# Reading a nanobody interface on Thermorudis KhpA

Target, the RNA-binding protein KhpA from Thermorudis: MSGLIRYLASQLVERPDAIQIRSRRRGRAVIIRLSVAPDQLGKVIGREGRIARAMRTLLSIAAIRYGVHASLTIDDQIEPEQQPATEA

Starting binder, a 125-residue nanobody: DVQLVESGGGLVQPGGSLRLSCAASGRTFSIYAMGWFRQAPGKEREFVVAIRGDRVLNDAVSLEGRFTISRDNAKNTVYLQINSLRPEDTAVYYCASTAVRLTSSYGPPDYYEYWGQGTLVTVSS

A model of the two together, with the target as the first chain:
Amino acid sequence: MSGLIRYLASQLVERPDAIQIRSRRRGRAVIIRLSVAPDQLGKVIGREGRIARAMRTLLSIAAIRYGVHASLTIDDQIEPEQQPATEA
Amino acid sequence: DVQLVESGGGLVQPGGSLRLSCAASGRTFSIYAMGWFRQAPGKEREFVVAIRGDRVLNDAVSLEGRFTISRDNAKNTVYLQINSLRPEDTAVYYCASTAVRLTSSYGPPDYYEYWGQGTLVTVSS
């Protein structure tokens, strides 16, 4: 399920490598957090939320196959990668 | 999904006051922020003010003075109090909400997922 959201978001934003996805399971509930850079929020939300709603709908359909309820949270809180310093 | 219904618009005289209401229904537990935009004829939608929990989210247009947002948590309703009305306040006022966790900016309309039908405020000159 997080792979579905990663794929969709990567098609929408200018910097797909900056996308972060976290998932948490609470019983039969799965919470997927999609974080994108602030300047990319509009691209994943879409006009009047149309894209965000579409992603939530597709996620709900996928979640049926696993017997879970999935929800999508979107934010702009990009956490630093667990990588060596910013030097190349 | 979230449904938003505005009310309270109408015709007012300059210097008057008006209180707009926006009732939210549906998946209201997912709302992160609610707020108000307005659109005057021939102009883009303009951010007025928003609220997150009890925290008011302002920009320079609404920092002081005439526009005050409040909310009734028990009713999932936000209010926009508009005082000292001027002809340039004539616009359609839209309620908007988002489940997106906004940390750096809250004024862009494309960050808001759900919108009401709008309520017209006319200030006669």

The site combined a helical surface (including Pro38, Leu41, Gly42, Ile45, Arg53 and Arg56), a strand carrying Ile74 and Asp75, and loop residues Glu48, Gly49, Asp76 and Gln77. The nanobody met it almost entirely through CDR3, with framework Trp115 resting on target Glu48. Numbering runs sequentially along each chain and follows no antibody scheme.

All structures and binding outcomes here were computed, and none was measured. Each variant was built on, and compared with, the best design up to that point, called the reference.

## CDR3 across the helices and strand

For variant Y111E, predicted target affinity was far lower than that of the starting reference. Binder Tyr111 had hydrogen-bonded to the backbone of target Pro38 and packed against Leu41. With glutamate, no reliable complex emerged. A carboxylate probably suited neither job, since it donates no hydrogen bond and is costly to bury against leucine.

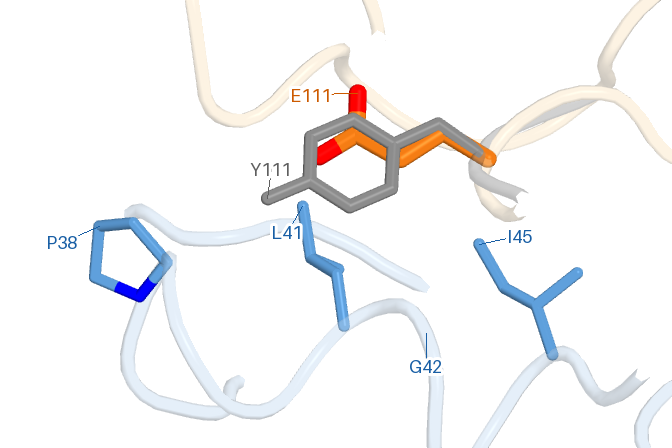
Y111E laid onto the earlier pose near Pro38, Leu41, Gly42 and Ile45, with the old side chain gray, the new one orange and target residues blue. Only one of the repeated predictions is pictured each time, with dashes for its possible hydrogen bonds; some don't hold up in repeat predictions, and the text doesn't count them.

With Y112K in place, the binder was predicted to hold the target much more loosely. Binder Tyr112 had only grazed target Glu48 and Gly49, so its contacts hardly explained why the lysine variant had no convincing pose. The ring may have supported the CDR3 fold, or the new positive charge may have been unwelcome near the target's arginines.

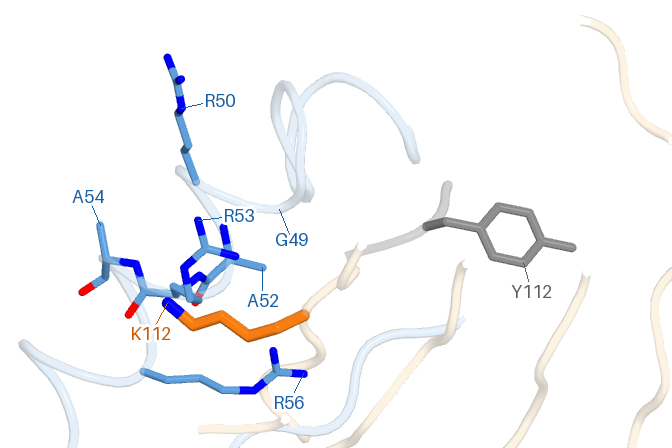
Y112K laid onto the earlier pose beside target Gly49, Arg50, Arg53 and Arg56.

Predicted binding with V100T worsened sharply. Binder Val100 had nestled against target Leu41, Ile45 and Ile74, and the threonine variant could not be placed with confidence. Threonine has nearly the shape of valine, so the likely cost was putting a hydroxyl into a hydrophobic patch.

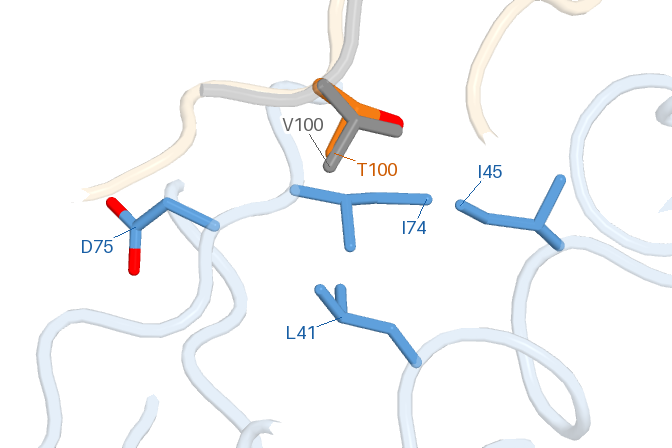
V100T with target Leu41, Ile45, Ile74 and Asp75.

By the model's reckoning, the T103P variant was a far weaker binder than the reference. Binder Thr103 had hydrogen-bonded to target Asp76 through both backbone and side chain, and leaned on Gln77. Proline has neither a backbone NH nor a hydroxyl to offer aspartate, which may be why no dependable pose was found.

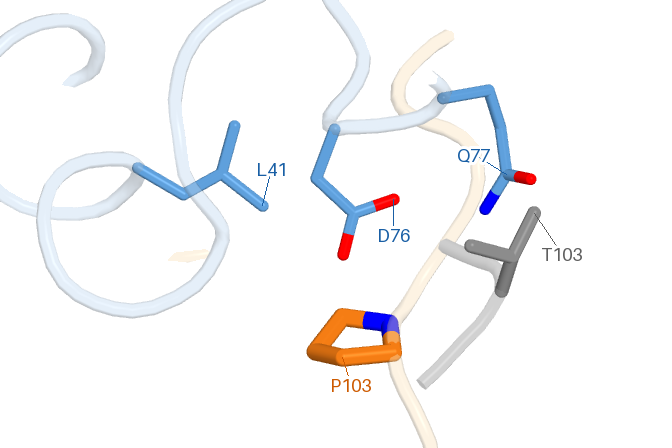
T103P near target Leu41, Asp76 and Gln77.

Variant V100L had much lower predicted affinity than the reference. Valine's fit against target Leu41, Ile45 and Ile74 gave way to an uncertain pose. Leucine is hydrophobic too, but it is larger and branches farther out. Together with threonine, it suggested that this spot selected for shape as well as greasiness.

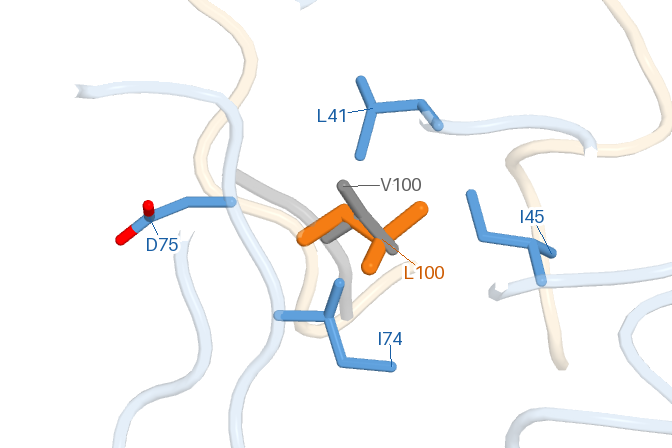
V100L with target Leu41, Ile45, Ile74 and Asp75.

## Around Arg56 and the strand edge

Once A99E was introduced, the binder was expected to bind more tightly. Binder Ala99 had only brushed target Arg56 and Ile74, whereas glutamate packed along Arg56 and formed a salt bridge with it. That added charge pairing was the likely source of the gain. A99E was carried forward as the new reference.

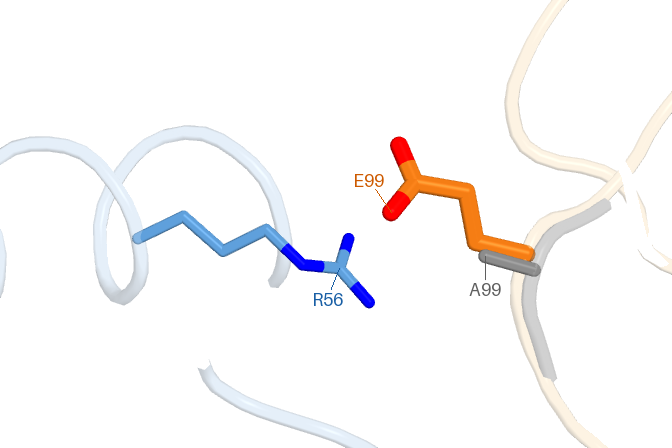
A99E beside target Arg56.

Modelled binding with R101L worsened. Binder Arg101 had made a backbone-to-backbone hydrogen bond with target Ile74 and lain against Asp75. Leucine kept the backbone bond but packed on Thr73 instead. A long, positive side chain plausibly made a better neighbour for the aspartate, although no salt bridge had been seen.

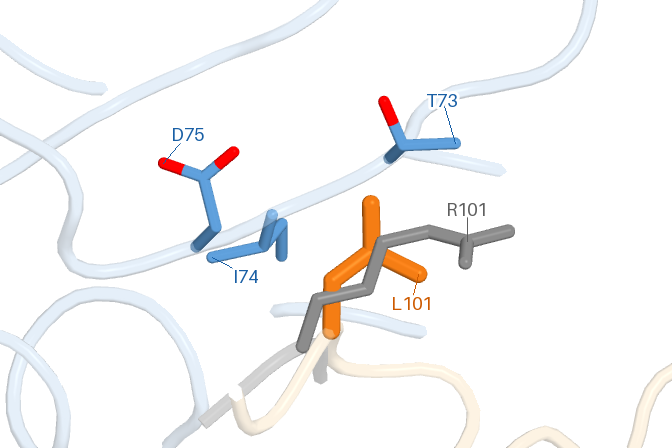
R101L alongside target Thr73, Ile74 and Asp75.

The model rated the E99P variant a far weaker binder than the reference. The edit removed the side chain that had bridged to target Arg56, and no trustworthy pose remained. Alanine had managed without that bridge, so proline probably also distorted the backbone just ahead of binder Val100.

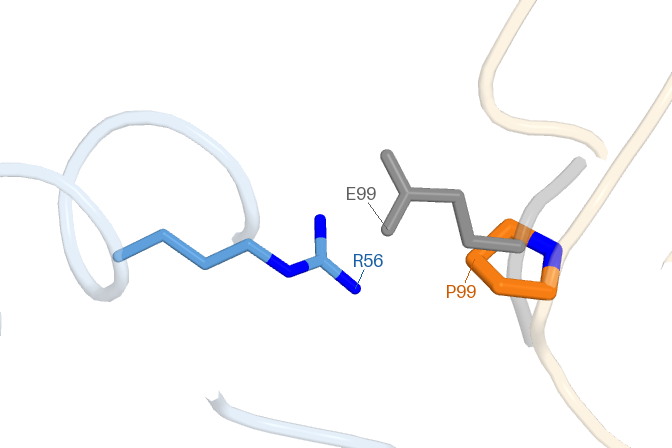
E99P beside target Arg56.

## The Pro38 to Ile45 surface

For variant Y111H, computed affinity was higher than the reference's. Like tyrosine, binder His111 hydrogen-bonded to the backbone of target Pro38 and packed on Leu41, while elsewhere binder Ser104 lost its side-chain hydrogen bond to target Asp76. These contacts did not explain the gain, though the smaller ring may have fitted more easily. Y111H joined A99E in the reference.

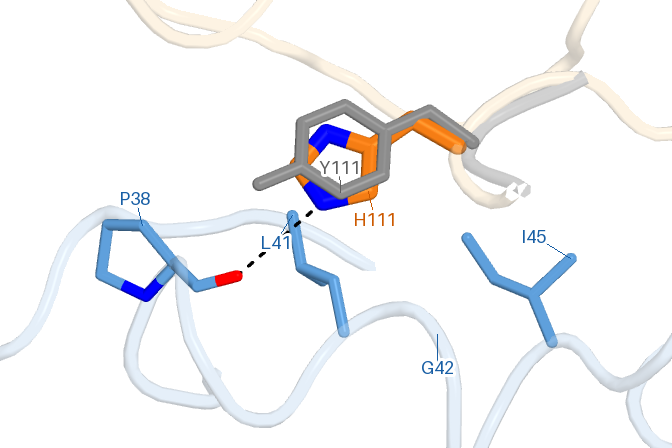
Y111H near target Pro38, Leu41, Gly42 and Ile45.

With V100P in place, the binder was predicted to bind far more loosely. Valine had been covering target Leu41, Ile45 and Ile74, and proline yielded no well-defined complex. Its ring presumably could not copy valine's branched shape, and may have bent the backbone next to the bond between binder Arg101 and target Ile74.

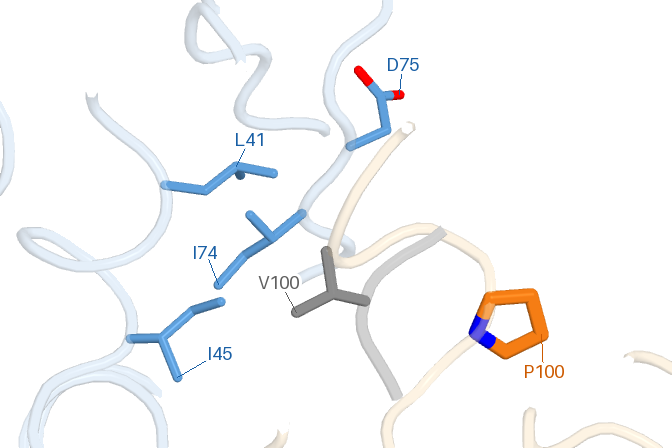
V100P laid onto the earlier pose near target Leu41, Ile45, Ile74 and Asp75.

Predicted binding with H111I fell steeply. Binder Ile111 still packed on target Leu41 but lost the hydrogen bond to Pro38, and the return of the side-chain bond from binder Ser104 to target Asp76 did not compensate. Across tyrosine, histidine, glutamate and isoleucine, this position appeared to prefer a flat ring able to donate a hydrogen bond.

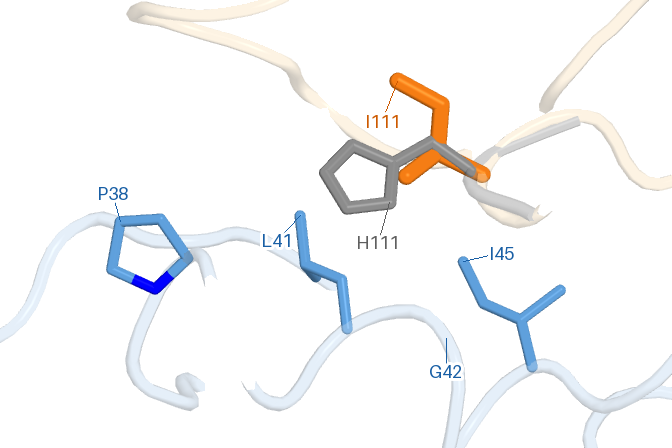
H111I near target Pro38, Leu41, Gly42 and Ile45.

By the model's reckoning, the D110E variant was about as good a binder as the reference. Binder Asp110 had rested on target Gly42, and glutamate did the same. The extra methylene found no new partner, and the reference kept its aspartate.

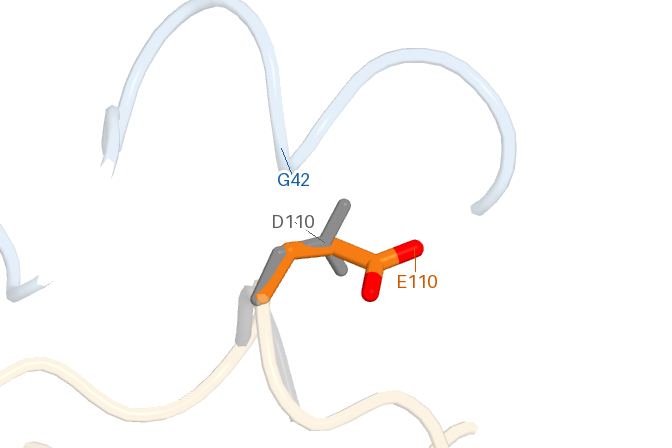
D110E beside target Gly42.

## CDR2 and the CDR3 contact surface

Variant L57I had higher predicted affinity than the reference. Neither leucine nor isoleucine at this CDR2 position touched the target consistently. Elsewhere, binder Glu113 regained a backbone hydrogen bond to target Arg53 that had been present in the starting design. An indirect effect on loop positioning was possible, but the contacts established no mechanism. L57I was carried forward with A99E and Y111H.

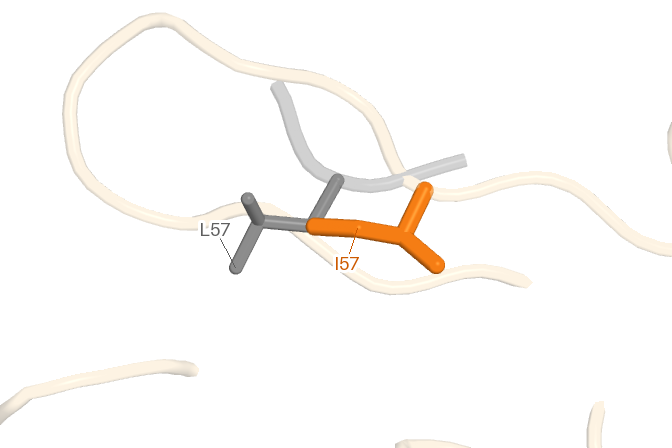
L57I, with no target residue close enough to be drawn.

Once D110S was introduced, the binder was expected to bind about as before. Where binder Asp110 had packed on target Gly42, serine made only glancing contact with Gly42 and Ile45. With aspartate, glutamate and serine all comparable, neither charge nor length seemed important here. The reference stayed unchanged.

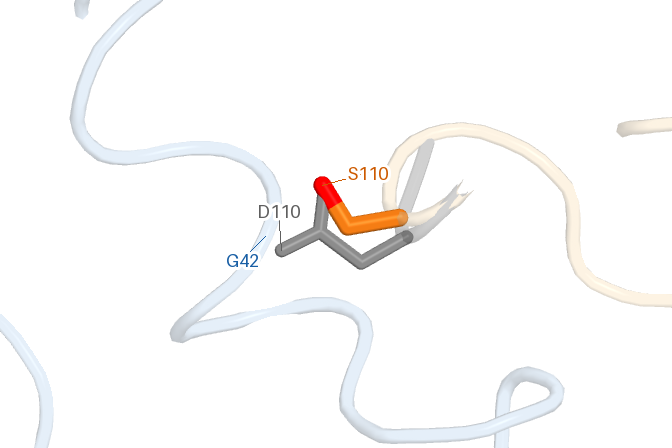
D110S beside target Gly42.

Modelled binding with E99D worsened greatly. Binder Glu99 had both packed on target Arg56 and paired with its charge, but the aspartate variant settled into no credible pose. The shorter side chain may have fallen short of the arginine and left an unpaired charge in the interface, a penalty that alanine would not have paid.

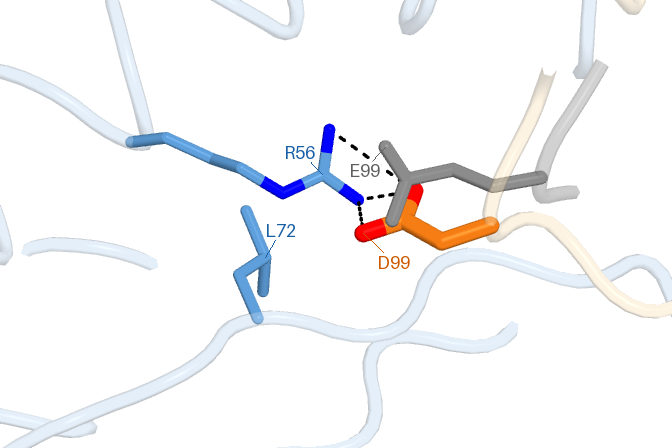
E99D near target Arg56 and Leu72.

The model judged the L102N variant a much weaker binder than the reference. Binder Leu102 had made only light contact with target Leu41 and Asp76. Asparagine packed on Gln77 instead, while binder Arg101 lost its packing on target Asp75 and binder Thr103 lost its packing on Gln77. Leucine therefore seemed to help hold its neighbours in position.

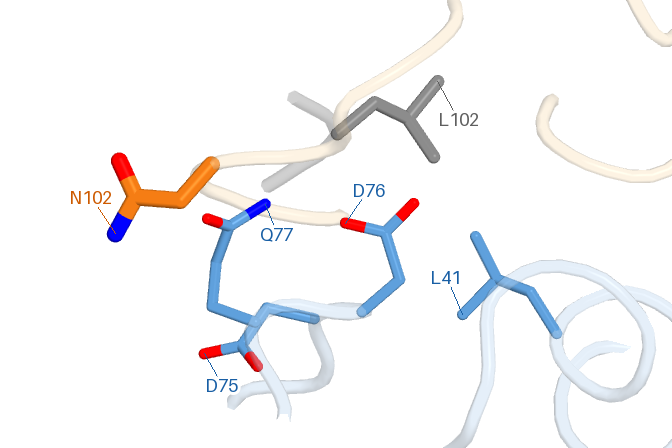
L102N among target Leu41, Asp75, Asp76 and Gln77.

For variant R101N, predicted affinity was lower than the reference's. Binder Asn101 kept both the backbone bond to target Ile74 and the packing on Asp75, so the contacts alone did not account for the drop. Asparagine and leucine are both shorter than arginine and uncharged, which pointed to length or attraction to the nearby target aspartates.

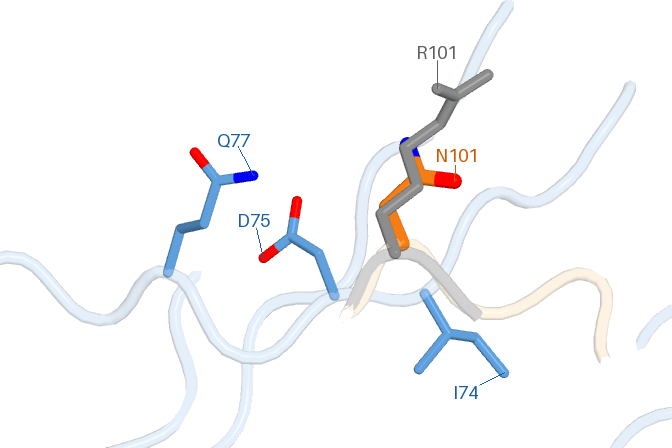
R101N alongside target Ile74, Asp75 and Gln77.

## What KhpA wants from a binder

The best design carried L57I, A99E and Y111H: DVQLVESGGGLVQPGGSLRLSCAASGRTFSIYAMGWFRQAPGKEREFVVAIRGDRVINDAVSLEGRFTISRDNAKNTVYLQINSLRPEDTAVYYCASTEVRLTSSYGPPDHYEYWGQGTLVTVSS

It was predicted to bind far better than the starting nanobody, with moderate confidence in the modelled interface. In this complex, binder His111 still packed on target Leu41, but its hydrogen bond to Pro38 no longer appeared, so that bond remained a tentative explanation.

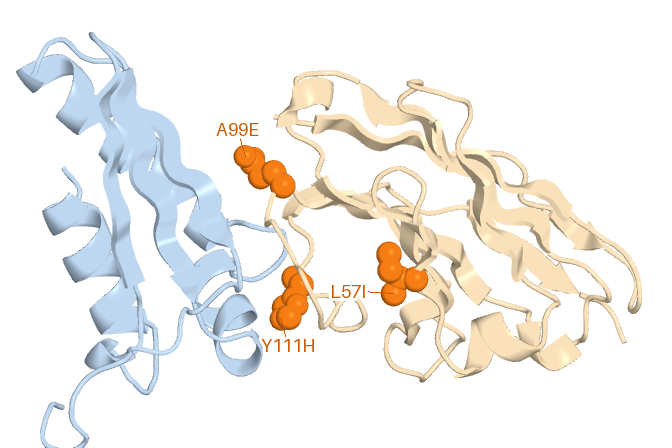
The whole final complex, with the target pale blue, the binder pale orange and side chains that differ from the start shown as orange spheres.

The predictions favored a closely fitted CDR3. Binder position 100 needed valine's compact hydrophobic branch against target Leu41, Ile45 and Ile74, and position 99 did best with a glutamate long enough to pair with target Arg56. Along the strand and adjoining loop, they favored binder Arg101 bonded by its backbone to target Ile74, and binder Thr103 donating hydrogen bonds to target Asp76. Binder position 111 preferred a polar aromatic ring over target Leu41, with histidine ahead of tyrosine.

Binder Leu102 and Tyr112 were worth keeping despite their faint contacts, and isoleucine was favored at 57 for unclear reasons. Position 110 accepted each polar side chain tried. Binder Ser104, Glu113, Tyr114 and Trp115 also touched the target but were never varied.

The predictions argued against proline at binder positions 99, 100 and 103, glutamate or isoleucine at 111, lysine at 112, asparagine at 102 and shorter neutral residues at 101. Even conservative-looking edits, such as threonine or leucine at 100 and aspartate at 99, carried large predicted penalties.